# Minibinder mutations against a BACON domain-containing protein

The target is a BACON domain-containing protein from Weeksellaceae.

Target sequence: MNFTLPLIASIAILSVFSSCKEREEDPNESLSVAFTVQATPGVKIKSVVTQVGTVQSTKFNVPGTTWSSEPQIVNTSQGAVHLASTAEGTGADSRLIVRIFVNGEQKAVDTANGINLMAKTVVDFNK

Starting binder sequence: QANLSLAGLSKEELIVANISLFADAYSKDPEDQKVFEEFAREAVKILKKLGLSDEELAERANQIAYERFIEYLREKKKKKKQQ

Computed backbone of the complex, before any changes:
């Protein structure tokens, strides 16, 4: 098993320790981030876009009216996490809600209403 | 703002629109945001020939557009100093 390493190398992450490292809180900490998208009945979710630092991930044509990511570990040094979603509503009362959870707590939310739905939100770690 | 109309967009247009959703994270100047969108469009056009999934296409096109955009911002800064 590879052992060391600095994350600034272009090599795959090798920060494998013997799993015995104890870590106290420091200014660059690891957090668990999860993203959710929710819409009212009849809304067609066209896209869900997440961005962690500069790395973007996209899902198209999400079935149903809800979507959630698996939780992922994010280091605050990456700066921010973003979530956006686009959707097609059925009328003025159609809604699209996007949320970001950090360590299980909702830290950001945005809501859009109407037929042409776009909602986006951010958690910025480096204010 | 949710002013963007999604009706009738092709898959490629939707991919570009989604990449561009975060252009304001890189620059608040609307002219710069249009340039980022154009870089995304060019990247999608080139990459679509590779048979990637839509999700992979979007992700790679964003990376290329972002890298090109950072260079654009540096060049814009140089031109500003020439005045």
């Amino acid at each position: 098993m590879n052992f060391t390493l600095p994350l600034i190398a272009s090599i795959a992450i090798l920060s494998v320790f013997s799993s015995c490292k104890e870590r106290e809180e420091d200014p660059n900490e690891s957090l668990s981030v999860a993203f959710t998208v929710q819409a009212t009945p009849g809304v067609k979710i066209k896209s869900v876009v997440t961005q962690v630092g500069t790395v973007q991930s996209t899902k198209f044509n999400v079935p149903g009216t809800t979507w959630s990511s698996e939780p992922q570990i994010v280091n605050t040094s990456q700066g921010a996490v973003h979530l956006a979603s686009t959707a097609e509503g059925t009328g003025a009362d159609s809604r699209l809600i996007v949320r970001i959870f950090v360590n299980g707590e909702q830290k950001a939310v945005d809501t859009a209403n109407g037929i042409n739905l776009m909602a986006k939100t951010v958690v910025d770690f480096n204010k | 703002q949710a002013n963007l109309s999604l009706a009738g967009l092709s898959k490629e247009e939707l991919i570009v629109a989604n990449i561009s959703l975060f252009a304001d994270a890189y620059s608040k100047d609307p002219e710069d945001q249009k340039v980022f969108e154009e870089f995304a469009r060019e990247a999608v056009k080139i990459l679509k020939k590779l048979g990637l999934s839509d999700e992979e296409l979007a992700e790679r096109a964003n990376q290329i557009a972002y890298e090109r955009f950072i260079e654009y911002l540096r060049e814009k800064k140089k031109k500003k100093k020439q005045q």

Every structure here is a computed model, and every binding outcome is a prediction rather than a measurement.

## Helices 1 and 3 against the target's strands

Consider Leu14Met + Glu59Gln + Asn62Arg. In the starting binder, our first template, Leu14 touches target Phe60, while in helix 3 Glu59 hydrogen-bonds to target Ser57 and Asn62 meets target Gln56. Does predicted binding rise, fall or hold?

Result: It falls. Met14 and Arg62 keep the same partners, while Gln59 trades Ser57 for the backbone of Gln56. No single mutation can be blamed.

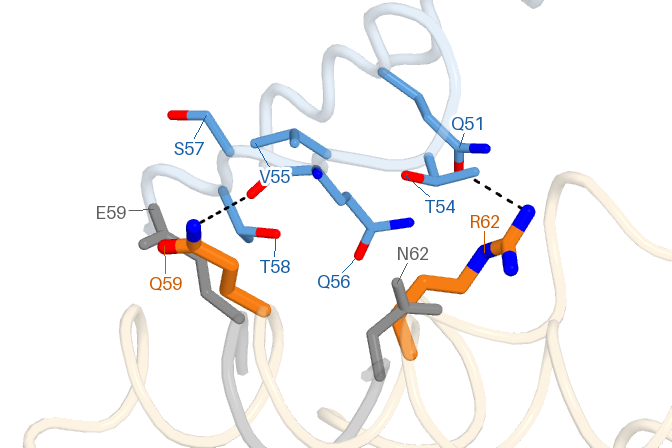
Glu59Gln and Asn62Arg near target Gln56 and Ser57, with old side chains gray, new ones orange and target residues blue. Only one of the repeated predictions is pictured each time, with dashes for its possible hydrogen bonds; the description keeps to bonds found in a majority of the models.

Next comes Ser5Asn + Phe22Lys + Glu59Phe. Binder Ser5 grazes target Asn116, Glu59 bonds to target Ser57, and Phe22 in helix 1 nestles against target Val49, Gln51, His82, Leu83 and Ala84. What is the predicted consequence?

Result: Decline. It is steep, and the model cannot place the binder reliably. Burying a charged lysine in the aromatic ring's pocket is a plausible cause.

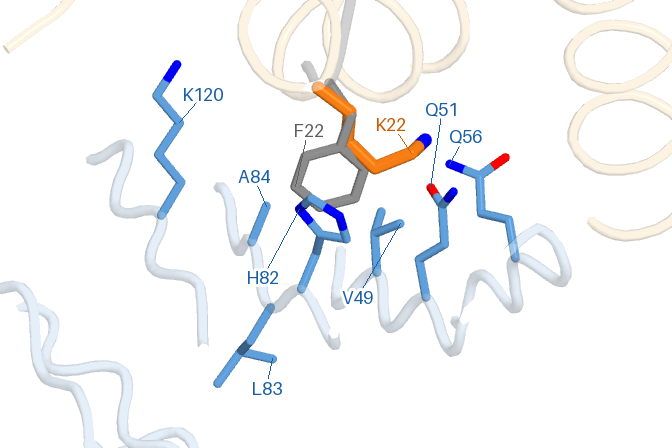
Phe22Lys among target Val49, His82 and Ala84.

Asp54Ile changes a helix 3 residue that rests on target Phe60. How would you characterise the predicted outcome?

Result: Impaired binding. Ile54 still touches Phe60, so that contact offers no explanation. Aspartate may suit this exposed spot near the helix's start better than a greasy, branched residue.

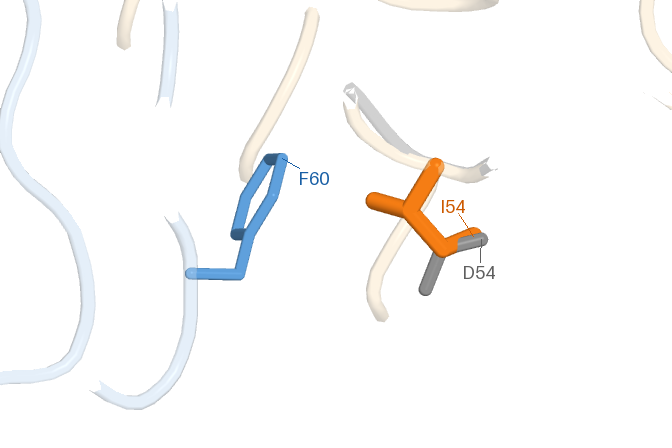
Asp54Ile beside target Phe60.

Suppose we swap in Asn18Gln + Glu55Trp + Asn62Gln. Binder Asn18 hydrogen-bonds to target Ser47 and touches Val49, Glu55 bonds to target Phe60's backbone, and Asn62 meets target Gln56. Is that a predicted upgrade?

Result: No, a major downgrade, with no dependable pose. All three side chains grow, so crowding and lost hydrogen bonds are both suspects.

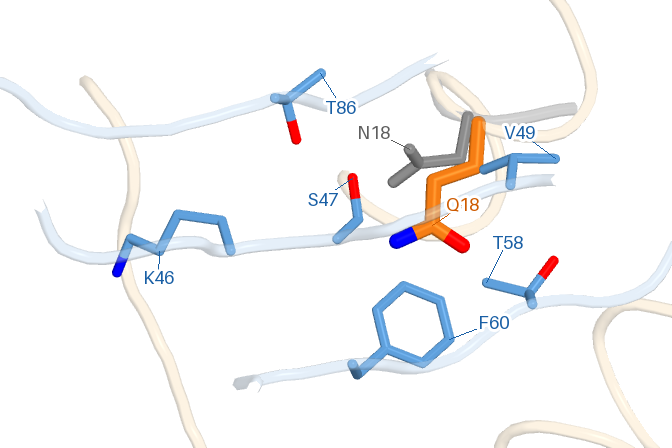
Asn18Gln, overlaid on the earlier design's pose, near target Ser47 and Val49.

## The binder's N-terminal loop and helical flanks

In the binder's loop, Gln1 grazes target Met118 and Leu6 lies against target Thr86 and Ala87; Lys77 in helix 3 has no lasting partner. Can Gln1Asn + Leu6Phe + Lys77Arg out-bind the template in the model?

Result: Yes, it can, and it becomes the template. Phe6 keeps only Thr86, and binder Asn18 gains target Phe60. The ring may cover Thr86 better, though its contribution is not isolated.

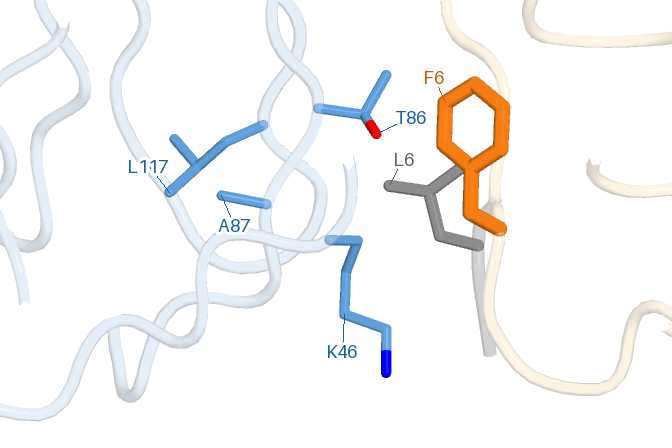
Leu6Phe beside target Thr86 and Ala87.

Binder Tyr26 hydrogen-bonds to target Gln51, and Glu55 to target Phe60's backbone. Is it correct that Tyr26Phe + Glu55Lys outperforms the template in predicted binding?

Result: Incorrect; it underperforms badly, and its placement is uncertain. Phenylalanine lacks tyrosine's hydroxyl, and lysine cannot accept a hydrogen bond, so both links are probably lost.

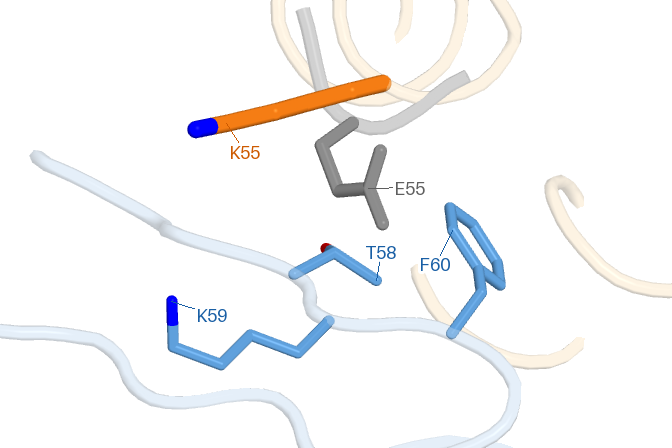
Glu55Lys near target Lys59 and Phe60.

Consider Ala58Tyr + Tyr66Trp. In helix 3, Ala58 sits by target Thr58 and Phe60, and Tyr66 leans on target Thr54. Does this raise, lower or preserve predicted binding?

Result: It lowers it sharply, leaving no convincing complex. A tyrosine may not fit in alanine's space, although the tryptophan could also contribute.

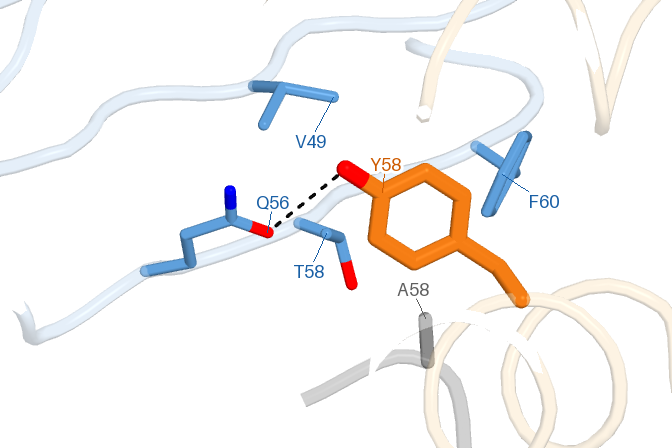
Ala58Tyr facing target Thr58 and Phe60.

Leu4Met alters a binder loop residue with no regular target contact. Which word describes the predicted change in binding?

Result: None. Met4 only brushes target Asn116, and two binder contacts elsewhere lapse. This peripheral spot seems to accept either hydrophobic residue, and the template keeps leucine.

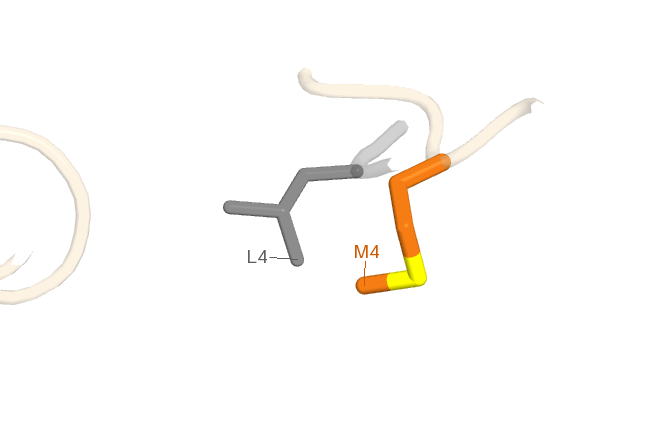
Leu4Met, with no target residue close enough to draw.

## The central face, from target Ser47 to Lys120

Asn1Gln + Phe22Leu restores the binder's original first residue, near target Met118, and replaces the ring lying against target Val49, Gln51, His82, Leu83 and Ala84. What outcome is predicted?

Result: Impaired binding. Leu22 loses Gln51 and Leu83, and Gln1 drifts from Met118. Leucine is probably too small to fill the pocket, though the two effects cannot be separated.

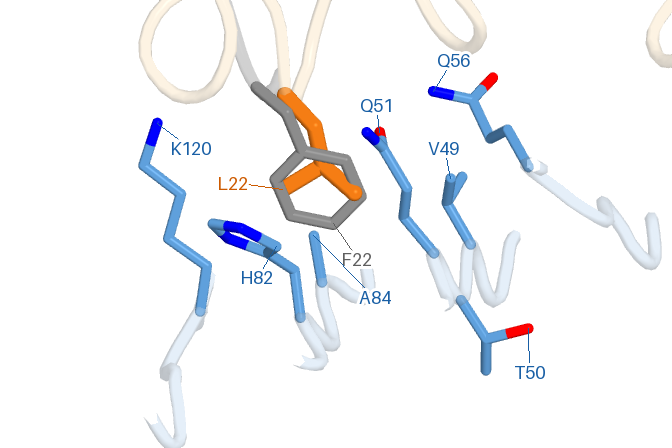
Phe22Leu among target Val49, Gln51, His82 and Ala84.

Binder Glu59 hydrogen-bonds to target Ser57 and the backbone of target Thr58. Would swapping in Glu59His be a predicted upgrade?

Result: Yes, a large upgrade, and the new template. His59 bonds instead to target Gln56's backbone. Binder Ile19 gains a backbone hydrogen bond to Gln56, and Tyr26 settles against target Gln51. Gln59 reached the same backbone in a weaker variant, so histidine's shape may matter as well as its bond.

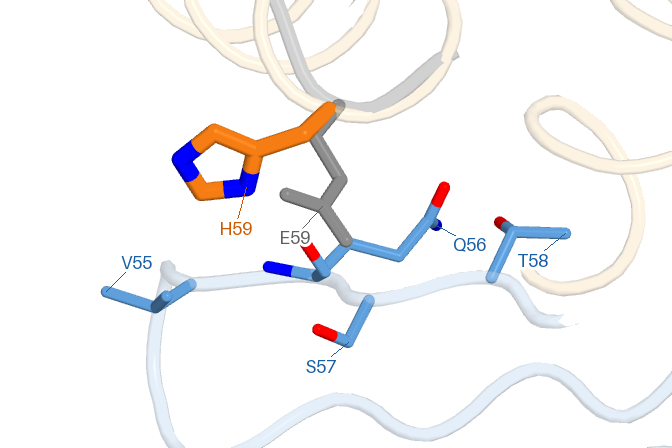
Glu59His alongside target Gln56, Ser57 and Thr58.

Binder Asn18 bonds to target Ser47 and touches Val49 and Phe60. Is Asn18His expected to out-bind the template?

Result: No, it falls short. His18 retains all three partners, but binder Leu21 loses target Ala84. The larger ring may nudge helix 1 out of its best fit.

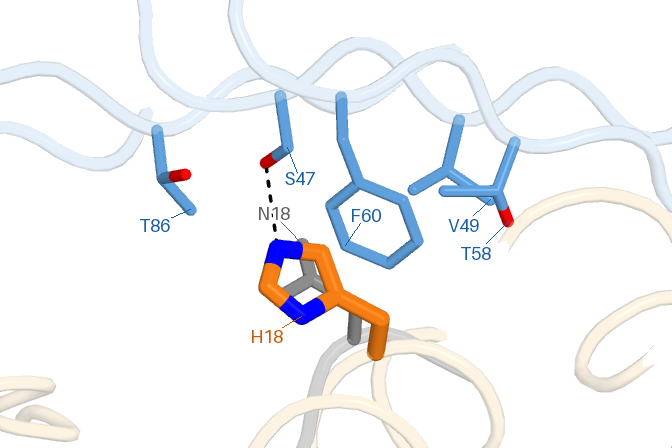
Asn18His near target Ser47, Val49 and Phe60.

Binder Leu21 lies on target Ala84 and Met118, with its backbone bonded to target Lys120. Is it correct that Leu21Glu is predicted to outperform the template?

Result: Incorrect; it underperforms by a wide margin. Glu21 forms a salt bridge with Lys120 but loses Ala84, and the binder shifts. The ion pair apparently cannot repay the cost of putting charge on a hydrophobic patch.

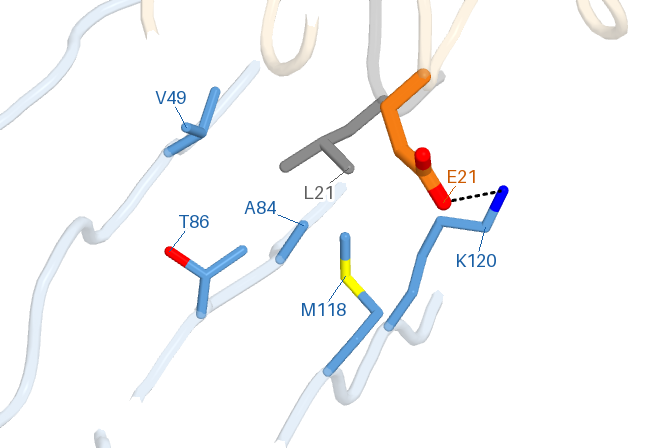
Leu21Glu near target Ala84, Met118 and Lys120.

## Around target Gln51, Gln56 and His82

Consider Phe6Tyr + Tyr26Ile + Glu55Val. Binder Phe6 covers target Thr86, Tyr26 bonds to target Gln51, and Glu55 to target Phe60's backbone. Which way does predicted binding go?

Result: It drops heavily, and no pose is trustworthy. Removing the hydrogen-bonding groups at binder positions 26 and 55 is again the likely cost.

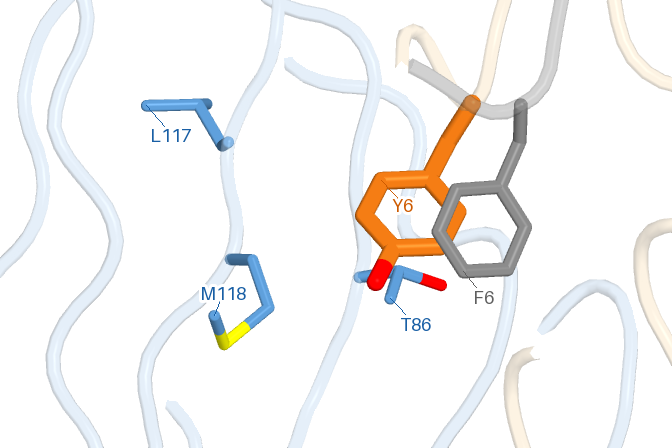
Phe6Tyr near target Thr86 and Met118.

Binder Ala58 now only skims target Thr58 and Phe60, while Asn62 touches target Gln56. What is predicted for Ala58Asn + Asn62His?

Result: Decline, and a large one. Asn58 bonds to target Gln56 and Thr58, and His62 keeps Gln56, but binder residues 18, 19 and 26 each lose a contact. The extra bulk may pry helix 1 away.

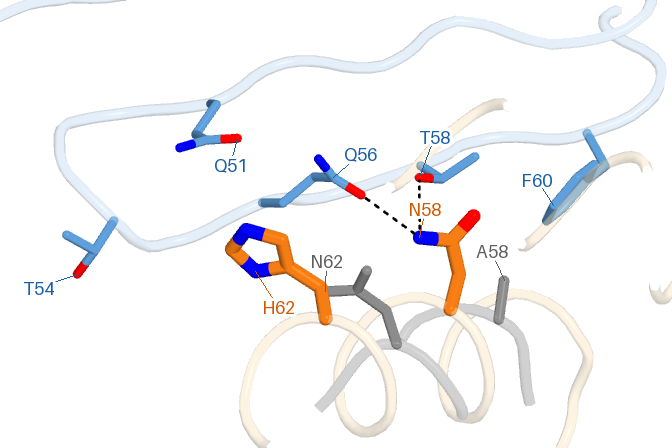
Ala58Asn and Asn62His by target Gln56 and Thr58.

Binder Ile19 meets target Gln56 with both side chain and backbone, and Tyr66 rests on target Thr54. How would you characterise the prediction for Ile19Val + Tyr66Met?

Result: Improved binding, so both mutations join the template. Val19 keeps only the backbone bond, and Met66 lightly touches target Gln51 and Thr54. The pose shifts, binder Asn62 bonds to Gln56, and Ala58 reaches target Phe60. Smaller side chains may let helix 3 sit closer.

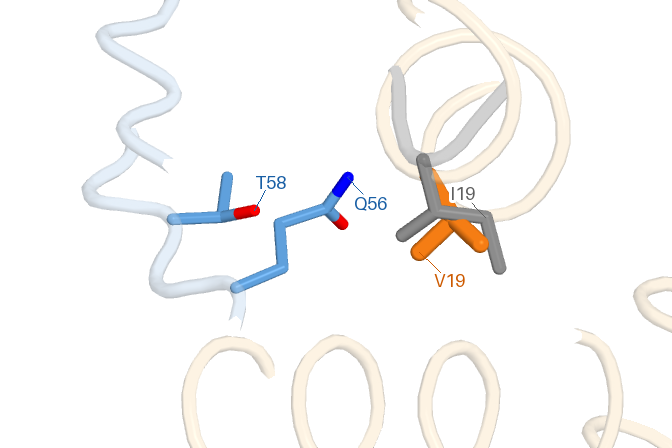
Ile19Val near target Gln56 and Thr58.

Suppose we try Val19Gln + Phe22Leu. Binder Val19's backbone bonds to target Gln56, and Phe22's pocket now includes target Lys120. Does the model see an upgrade?

Result: No, a severe downgrade, without a credible pose. Leucine probably underfills the pocket again, and glutamine may crowd Gln56.

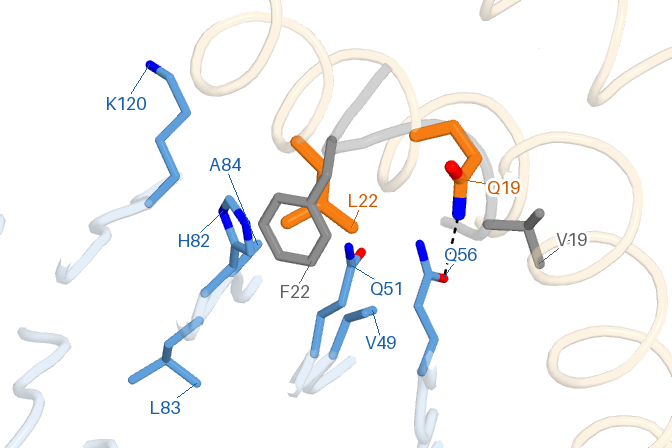
Val19Gln and Phe22Leu near target Val49, Gln56 and His82.

Binder Ala25 is just within reach of target His82, and Asn62 bonds to target Gln56. Can Ala25Phe + Asn62Thr beat the template's predicted binding?

Result: No, it falls far short. Phe25 touches target His82, Lys120, Thr121 and Val122, but the binder moves, and both Thr62 and Val19 lack a bond to Gln56. The new packing seems to come at the expense of the existing fit.

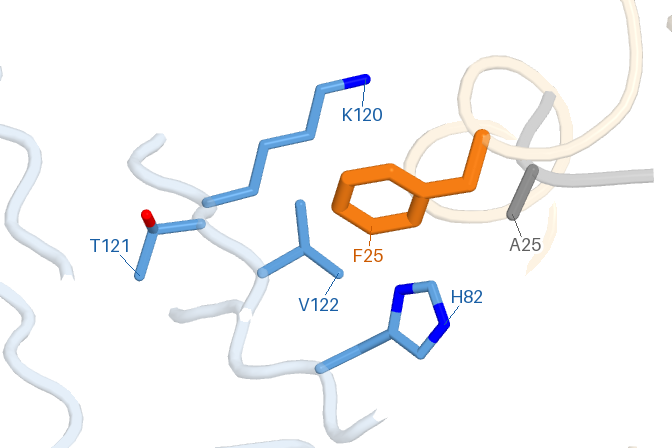
Ala25Phe against target His82, Lys120, Thr121 and Val122.

## What this target wants

The best design carries Gln1Asn + Leu6Phe + Ile19Val + Glu59His + Tyr66Met + Lys77Arg. It is predicted to bind far better than the start, through a confidently modelled interface.

Final binder sequence: NANLSFAGLSKEELIVANVSLFADAYSKDPEDQKVFEEFAREAVKILKKLGLSDEELAHRANQIAMERFIEYLREKRKKKKQQ

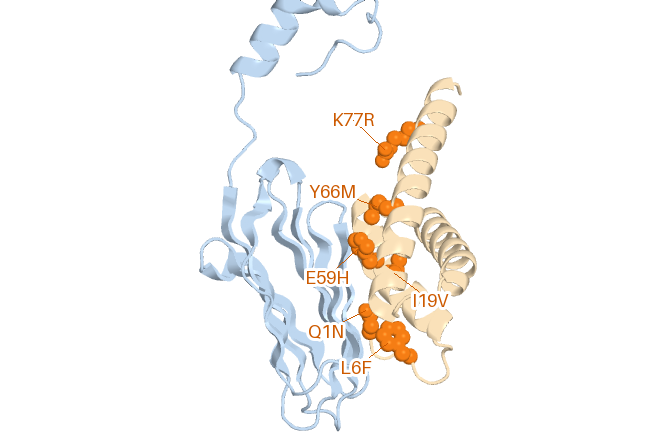
The final complex, with the target pale blue, the binder pale orange and side chains that differ from the start as orange spheres.

The predictions favor a hydrophobic centre on the binder: aromatic Phe22 in the target pocket formed by Val49, His82 and Ala84, with Leu21 beside it. Around this they favor polar partners: binder Asn18 for target Ser47, Asp24 for Lys120, Tyr26 for Gln51, Glu55 for Phe60's backbone, and His59 and Asn62 for Gln56. His59 is the only gain traced to a single mutation.

They also favor keeping Asp54 and small residues at binder positions 19, 25 and 58, although the evidence for those three comes from combined mutations. Avoid charge at 21 or 22, a smaller residue at 22, and extra bulk at 18. In these models, a new contact is seldom worth disturbing the fit around target Gln56.